# Substitutions in a minibinder against an Ixodes secreted protein

The target is the putative 8.9 kDa secreted protein from Ixodes.

Target sequence: MPSPVGVLYAAAVVVAFCHISDGSISRVAVPVKNGKCAYDGHLLSHNYALDRQSPCEKVICDTKQRVVYIGLCSPVANPENCEIRTREERYPYCCPQPYCGKP

Starting binder sequence: GEEEIEQEIIIFEIKSDFLIQKLLSLAYMKKKKEAEKILKKFEKLYREFKRFLKENRKSKSYKDRRRRFKEFYREFLYVKRKVKKIEQ

Co-folded model of the target and the binder:
């Protein structure tokens, strides 16, 4: 018989995924090597948050689900009289920003 | 447990970074009404998460990250002032 504990665990997981699914986070399957996520040349401890510049993203390892969560930049509309610039900073300050008001 | 608390803190940090970046973009574009909608979304997120942290104030994850939590509030206030100064 399925236990009430299993139901509660599933509900908690659903709530966490709802937070992720609002468009700010991507989820990527990764190998786990020696208890660490292997992602794009990095070995990340469980729940470690890496703020990257290139690519501009935040990476969070979940060794139990064998995924990384990737915090994304918000899309920038193509506004009139704006120049899209990036900065040499870590996420989120490296995200593209519109500089407007100068021809 | 402690792992779940740490995961919720990190998810809040990602959502906060995303919303602050979006607010800065909207402020540069002088889109005050759109920025005000995002301000309300951030305030709701911050209030809900503040309550979550209060319920878990003894956790190691909270203690290790509470400086970061205060930094997000300062960043929010900075961007809020920029949005309020938009002329429309």
């Amino acid at each position: 018989m399925p236990s009430p504990v299993g139901v509660l665990y599933a509900a908690a997981v659903v709530v966490a995924f709802c937070h992720i699914s609002d468009g700010s986070i991507s989820r990527v399957a990764v190998p786990v090597k020696n208890g660490k996520c292997a992602y794009d040349g990095h070995l990340l401890s469980h729940n470690y948050a890496l703020d990257r510049q290139s690519p501009c993203e935040k990476v969070i390892c979940d060794t139990k689900q064998r995924v990384v969560y990737i915090g994304l930049c918000s899309p920038v509309a193509n506004p009139e009289n704006c120049e899209i610039r990036t900065r040499e900073e870590r996420y989120p300050y490296c995200c593209p920003q519109p500089y407007c008001g100068k021809p | 447990g402690e792992e779940e608390i740490e995961q919720e803190i990190i998810i809040f940090e990602i959502k906060s970074d995303f919303l602050i970046q979006k607010l800065l973009s909207l402020a540069y574009m002088k889109k005050k009404k759109e920025a005000e909608k995002i301000l309300k979304k951030f305030e709701k997120l911050y209030r809900e998460f503040k309550r979550f942290l209060k319920e878990n104030r003894k956790s190691k994850s909270y203690k290790d990250r509470r400086r970061r939590f205060k930094e997000f509030y300062r960043e929010f206030l900075y961007v809020k002032r920029k949005v309020k100064k938009i002329e429309q």

Every structure and outcome here reflects a computed view of the interface, not a laboratory measurement.

## Round 1: p.Met29Phe, p.Arg65Asn, p.Arg68Tyr

Binder Met29, on helix 1, rests against target Pro79, Pro98 and Cys100. On binder helix 3, Arg65 grazes target Asn47 and Ala49, and Arg68 lies near the like charge of target Lys58.

With these substitutions, the binder is predicted to bind less avidly than the starting design. It cannot be placed reliably on the target, so there are no new contacts to explain the loss. The starting design remains the running best.

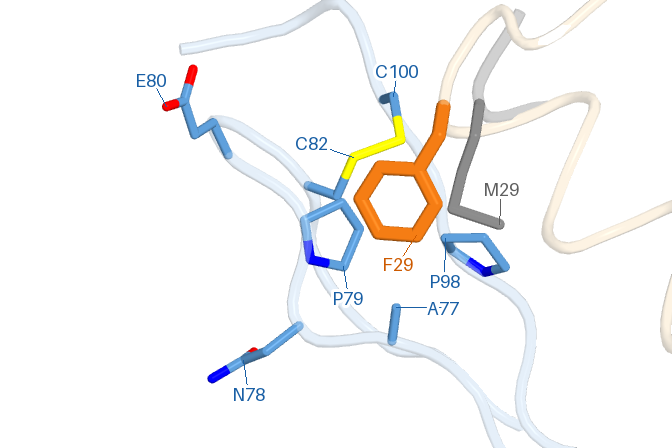
Binder p.Met29Phe is overlaid on the earlier pose near target Pro79, Pro98 and Cys100, with the old side chain gray, the new one orange and target residues blue. The close-ups each come from a single predicted structure, whose polar contacts are dashed; the text goes by what most predictions agree on, which may be fewer bonds.

## Round 2: p.Glu6Asp, p.Asp17Phe, p.Glu75Leu

On binder helix 1, Glu6 touches target Asn47, while Asp17 forms a salt bridge with target Lys58, lies against Tyr91 and Pro92, and sits near the like-charged Asp51. Binder Glu75, on helix 3, hydrogen-bonds to target Tyr93.

If these substitutions are made, the binder is expected to bind far worse. Again its position is uncertain. Neither phenylalanine nor leucine can supply the old polar interactions, a plausible cost, though no single substitution can be blamed. All are dropped.

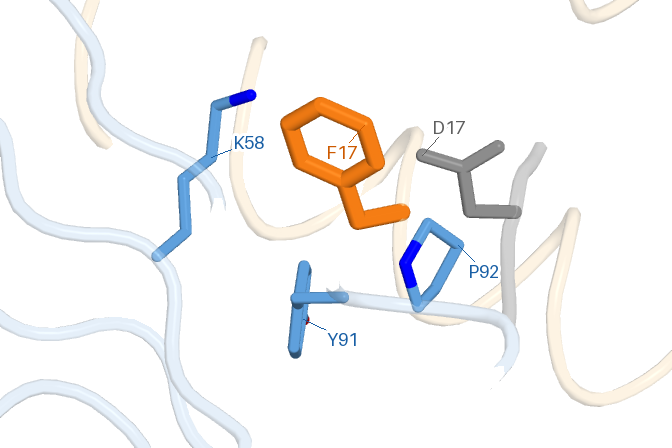
Binder p.Asp17Phe is shown with target Lys58, Tyr91 and Pro92.

## Round 3: p.Ile14Phe

Binder Ile14, on helix 1, sits against target Ile25 and Ile60.

For p.Ile14Phe, predicted binding is much higher. The ring keeps both partners and reaches target Lys58, Tyr69, Ile70 and Gly71, probably filling a largely hydrophobic strand surface that isoleucine only partly covers. Elsewhere, binder Ile20 meets target Pro92, binder Glu75 pairs with target Arg90 and binder Tyr78 meets target Tyr93, while binder Met29 leaves target Pro79. This becomes the running best.

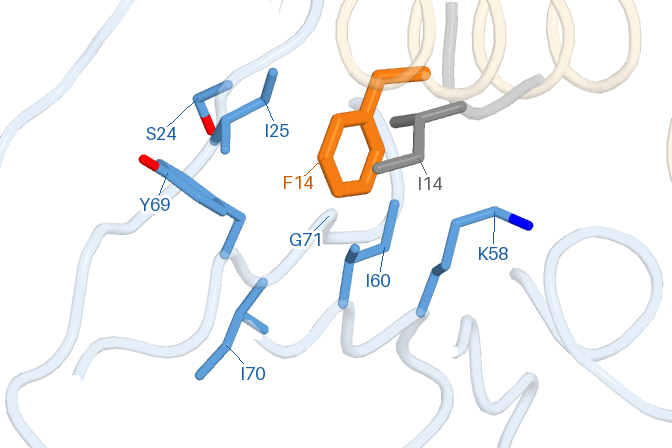
Binder p.Ile14Phe is shown with target Ile25, Lys58, Ile60 and Tyr69.

## Round 4: p.Ile11Met

Binder Ile11, on helix 1, touches target Ile20.

Carrying p.Ile11Met, the binder forms a modelled interaction that roughly matches that of the running best. Methionine touches target Ile25 instead, and binder Lys15 loses target Ile20. One hydrophobic contact seems simply to replace another, and the substitution is set aside.

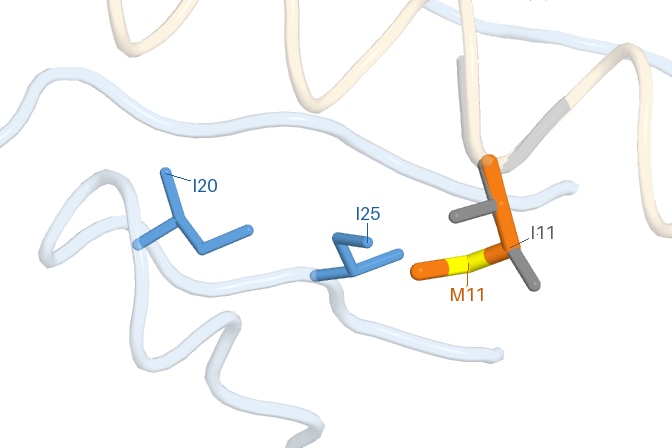
Binder p.Ile11Met is shown with target Ile20 and Ile25.

## Round 5: p.Leu24Phe

Binder Leu24, on helix 1, leans on target Tyr93.

What p.Leu24Phe produces is weaker predicted binding. Phenylalanine meets the same tyrosine, so the contacts do not explain the loss; perhaps the rigid ring fits less comfortably. Leucine stays.

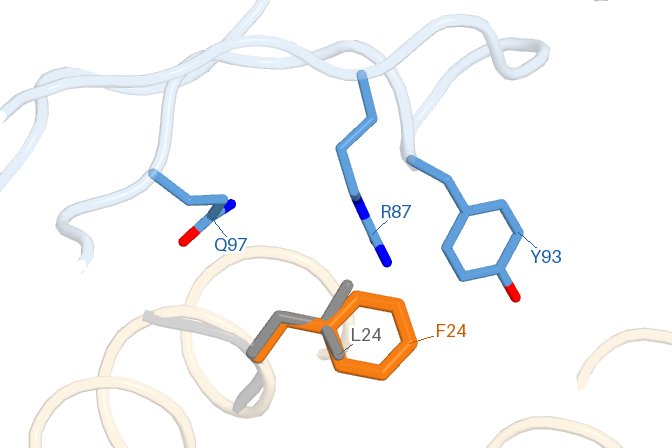
Binder p.Leu24Phe is shown with target Arg87, Tyr93 and Gln97.

## Round 6: p.Gln7Met, p.Phe18Glu, p.Tyr28Ile

On binder helix 1, Gln7 hydrogen-bonds to target Tyr69, and Phe18 covers target Ile20, Gly23, Ser24 and Ile25. Binder Tyr28 lies against target Gln97 and Tyr99, hydrogen-bonds to Arg87 and makes a backbone hydrogen bond with Cys100.

With these substitutions, the modelled binder may well bind less avidly. Binder Met7 still touches target Tyr69, but without the hydrogen bond. Binder Glu18 only skims target Asp22, Gly23 and Ser74, and binder Ile28 keeps the packing but neither hydrogen bond. Any of these losses could contribute, and nothing is kept.

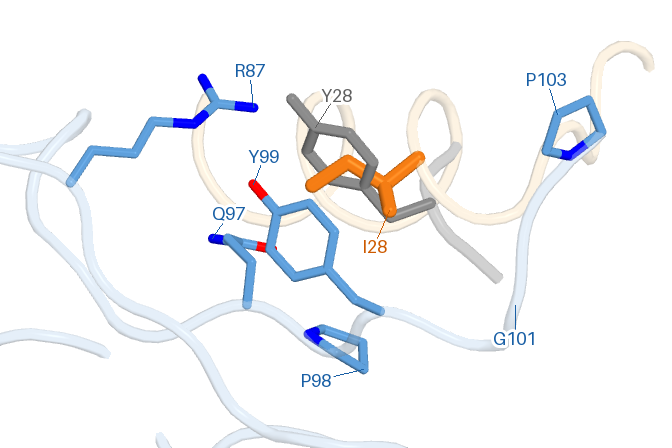
Binder p.Tyr28Ile is shown with target Arg87, Gln97 and Tyr99.

## Round 7: p.Glu6Gln, p.Asp17Asn, p.Phe18Ile

Binder Glu6 now touches target Asn47, hydrogen-bonds to His46 and pairs with Lys64. Binder Asp17 pairs with target Lys58 beside Tyr91 and Pro92, and binder Phe18 covers the target patch around Ile25.

If these substitutions are made, the binder is predicted to bind about equally well. Binder Gln6 hydrogen-bonds to the backbone of target Asn47, while binder Glu3 takes over target His46 and Lys64. Binder Asn17 hydrogen-bonds to target Lys58, binder Ile18 makes only glancing contact, and binder Phe14 loses target Ile60 and Tyr69. Replacement polar contacts may cushion these changes. The running best stands.

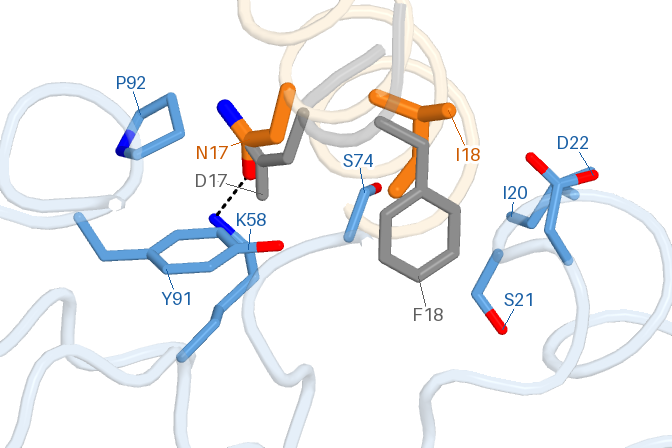
Binder p.Phe18Ile and p.Asp17Asn are shown with target Ile20, Lys58, Tyr91 and Pro92.

## Round 8: p.Lys15Glu

Binder Lys15, on helix 1, rests on target Ile20.

For p.Lys15Glu, computed binding is essentially steady. Glutamate hydrogen-bonds to target Ser21 instead, suggesting that this position accepts either charge. It is not adopted.

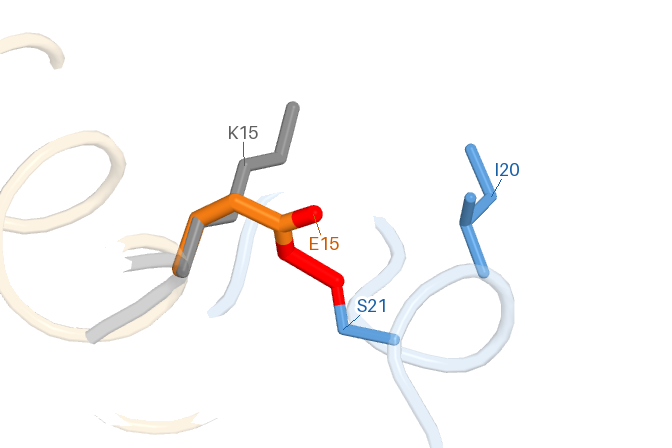
Binder p.Lys15Glu is shown with target Ile20 and Ser21.

## Round 9: p.Lys30Trp

Binder Lys30, in the loop after helix 1, touches target Gly101.

Carrying p.Lys30Trp, the binder is predicted to interact about as strongly as the running best. Tryptophan lies against target Cys100, Lys102 and Pro103 and hydrogen-bonds to the Cys100 backbone. The target's tail may be too mobile to reward this added contact. Lysine stays.

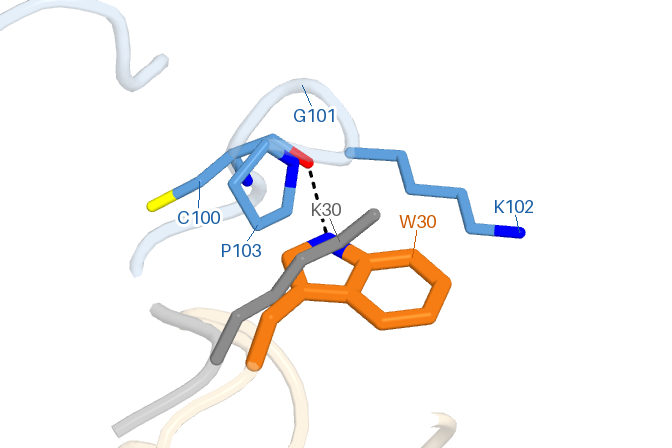
Binder p.Lys30Trp is shown with target Cys100, Gly101, Lys102 and Pro103.

## Round 10: p.Ile11Met, p.Tyr46Leu, p.Lys70Arg

Binder Ile11 touches target Ile20. Binder Tyr46, on helix 2, and Lys70, on helix 3, have no lasting contact with the target.

What this combination produces is tighter predicted binding, and it becomes the running best. None of the new side chains holds a steady contact, so the effect is probably indirect, perhaps through helix packing. Binder Glu13 gains target Ile60 and binder Ile86 gains target Pro103, while binder Ser25 leaves target Pro98 and binder Asp17 nears the like-charged target Asp51. Methionine alone makes little difference in round 4, which points toward the other substitutions without separating them.

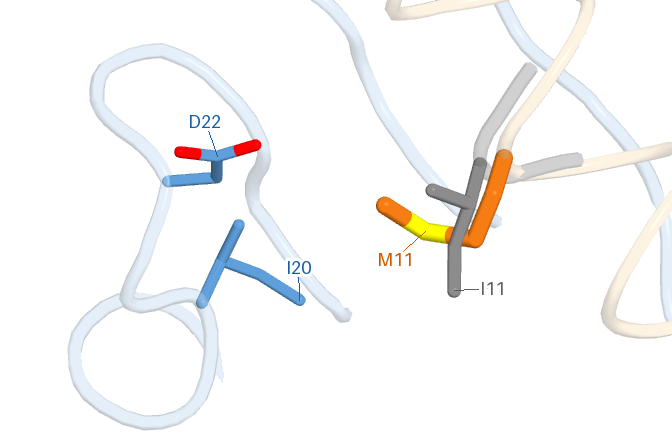
Binder p.Ile11Met is shown with target Ile20 and Asp22.

## Round 11: p.Gln7Glu

In the current running best, binder Gln7 has no consistent target partner.

With p.Gln7Glu, the binder is expected to bind much as before. Glutamate finds no partner either, which may be why the added charge matters little. It is not kept.

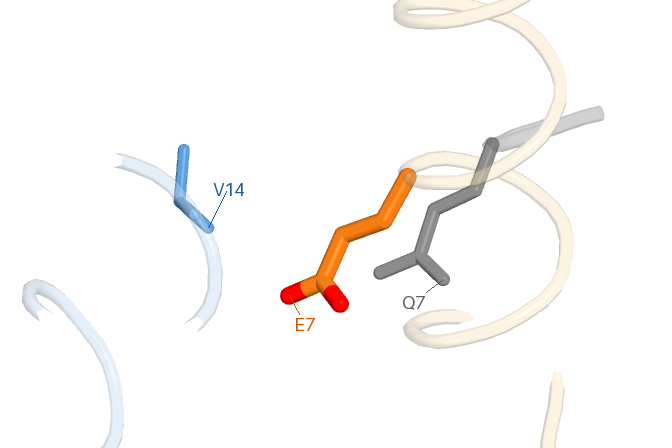
Binder p.Gln7Glu is shown with target Val14.

## Round 12: p.Gln7Glu, p.Tyr78Glu, p.Lys82Arg

Binder Gln7 is unengaged. On binder helix 3, Tyr78 rests on target Tyr93 and Lys82 brushes target Pro103.

If these substitutions are made, the binder is predicted to bind about equally well. Binder Glu7 hydrogen-bonds to target Gln65 and Tyr69, but binder Glu6 loses target His46 and Lys64. Binder Glu78 scarcely reaches target Tyr93, while binder Arg82 takes up that ring and forms a salt bridge with target Glu89. Gains and losses appear to cancel, and the running best stands.

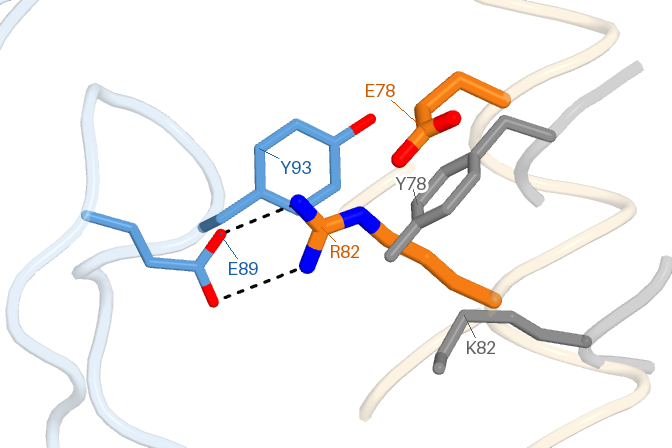
Binder p.Lys82Arg and p.Tyr78Glu are shown with target Glu89 and Tyr93, with the old binder overlaid on the new pose.

## Round 13: p.Lys15Glu

Binder Lys15 now makes no persistent contact with the target.

For p.Lys15Glu, predicted binding is about level. Glutamate touches target Ile20 here, rather than Ser21 as in round 8, and such shifting contacts suggest a peripheral position. Lysine remains.

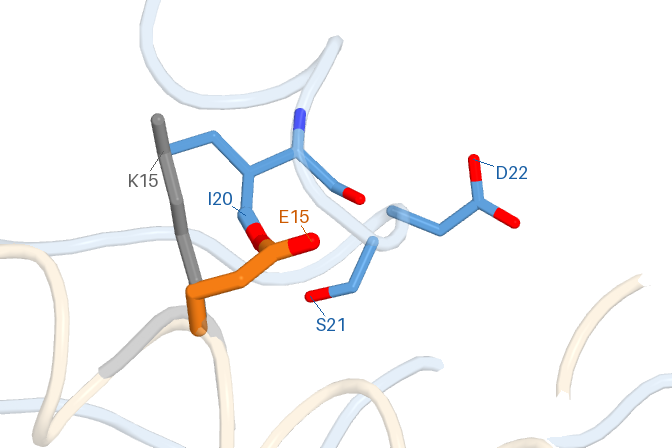
Binder p.Lys15Glu is shown with target Ile20, Ser21 and Asp22.

## Round 14: p.Lys60Pro, p.Arg68Met, p.Tyr78Glu

Binder Lys60 lies in a loop with no regular target partner. Binder Arg68 sits near the like charge of target Lys58, and binder Tyr78 rests on target Tyr93.

Carrying these substitutions, the binder forms a computed interaction comparable to that of the running best. None of the new residues engages the target steadily. Any relief from repulsion may be offset by losing the tyrosine packing and the salt bridge from binder Glu13 to target Lys58. None is carried forward.

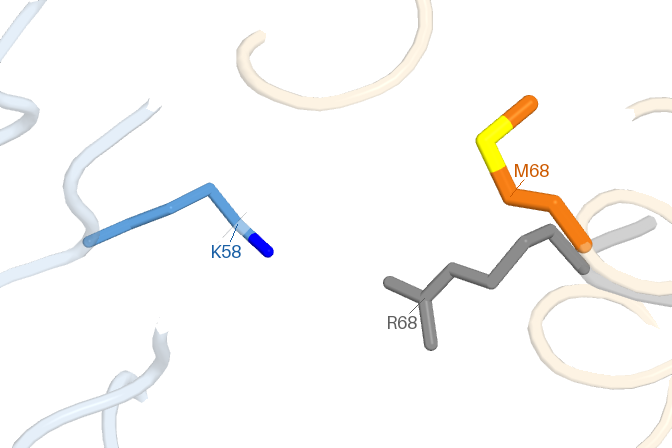
Binder p.Arg68Met is shown with target Lys58.

## Round 15: p.Glu3Thr, p.Gln7Glu, p.Phe76Tyr

Binder Glu3 and Gln7, on helix 1, and Phe76, on helix 3, all lack stable target contacts.

What these substitutions produce is essentially unaltered predicted binding. Binder Thr3 skims target Lys64 and Gln65, and binder Tyr76 stays unengaged. Binder Glu7 hydrogen-bonds to target Gln65 and Tyr69 but approaches the like-charged Asp62, while binder Glu13 loses target Lys58 and Ile60. This looks like another even trade, and it is set aside.

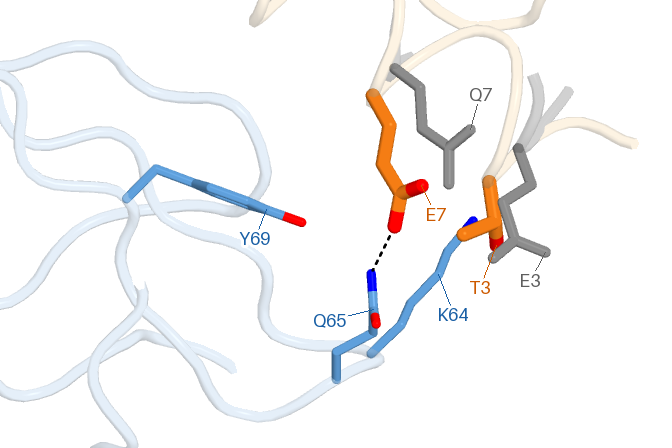
Binder p.Gln7Glu and p.Glu3Thr are shown with target Lys64, Gln65 and Tyr69.

## Round 16: p.Phe76Tyr

Binder Phe76, on helix 3, has no steady hold on the target.

With p.Phe76Tyr alone, the binder is predicted to bind much as before. Binder Phe18 picks up target Ser21, but the tyrosine has no target partner, so its hydroxyl probably adds little. Phenylalanine stays.

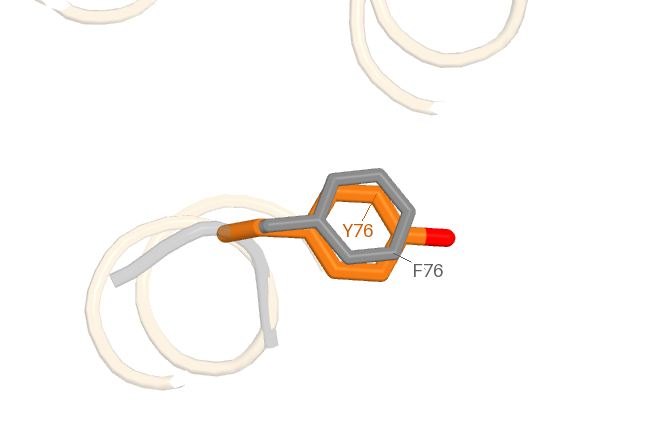
Binder p.Phe76Tyr is shown, with no target residue close enough to draw.

## Round 17: p.Leu46Tyr

Binder Leu46, on helix 2, makes no sustained target contact. This substitution restores the starting residue.

If p.Leu46Tyr is made, the binder is expected to bind worse, so leucine stays. Tyrosine does not engage the target either, but binder Glu13 loses target Lys58 and Ile60. That loss also occurs in round 15 without an evident penalty, so it is not a full explanation. The reversal does isolate position 46, suggesting that leucine contributes to the gain in round 10, perhaps through the binder's own packing.

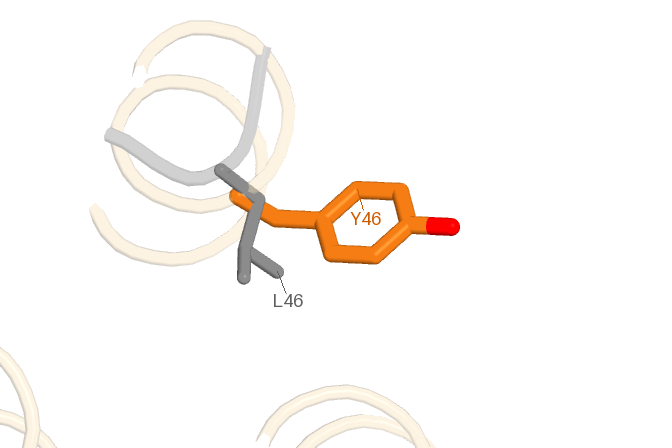
Binder p.Leu46Tyr is shown, with no target residue near enough to draw.

## The overall best design

The best design comes from round 10 and carries p.Ile11Met, p.Ile14Phe, p.Tyr46Leu and p.Lys70Arg. It is predicted to bind far better than the start, with a confidently modelled interface.

Final binder sequence: GEEEIEQEIIMFEFKSDFLIQKLLSLAYMKKKKEAEKILKKFEKLLREFKRFLKENRKSKSYKDRRRRFREFYREFLYVKRKVKKIEQ

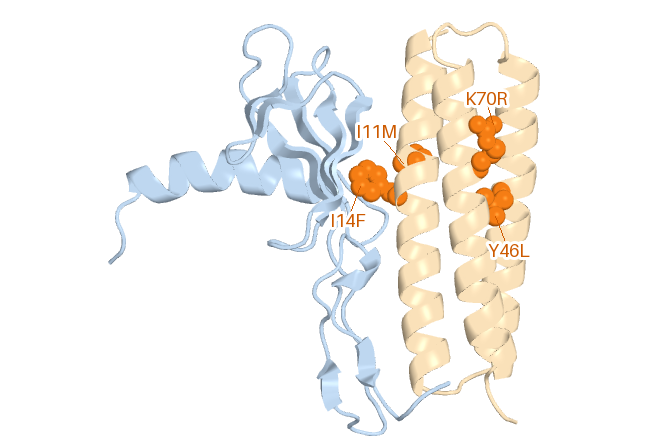
The whole final complex shows the target in pale blue and the binder in pale orange, with side chains that differ from the start as orange spheres.

## What this target wants from a binder

The predictions favor an interface carried by binder helix 1, with an aromatic ring at position 14 against target Ile25, Ile60 and Tyr69, supported by binder Ile10. Beside it, binder Glu13 and Asp17 pair with target Lys58. Position 17 appears to suit a small polar side chain: asparagine is tolerated in combination, whereas phenylalanine belongs to a much poorer variant.

Further along, binder Ile20 and Leu24 supply aliphatic packing on target Pro92 and Tyr93, binder Gln21 hydrogen-bonds to the backbone of target Ser74, and binder Tyr28 offers both a ring and hydrogen bonding near target Arg87 and Tyr99. Acidic binder Glu6 and Glu75 complement target Lys64 and Arg90. Away from the interface, leucine is favored over tyrosine at binder position 46.

The predictions argue against phenylalanine at binder position 24 and, less certainly, against stripping several polar contacts at once. New contacts at binder positions 7, 15 and 30 bring no clear computed gain.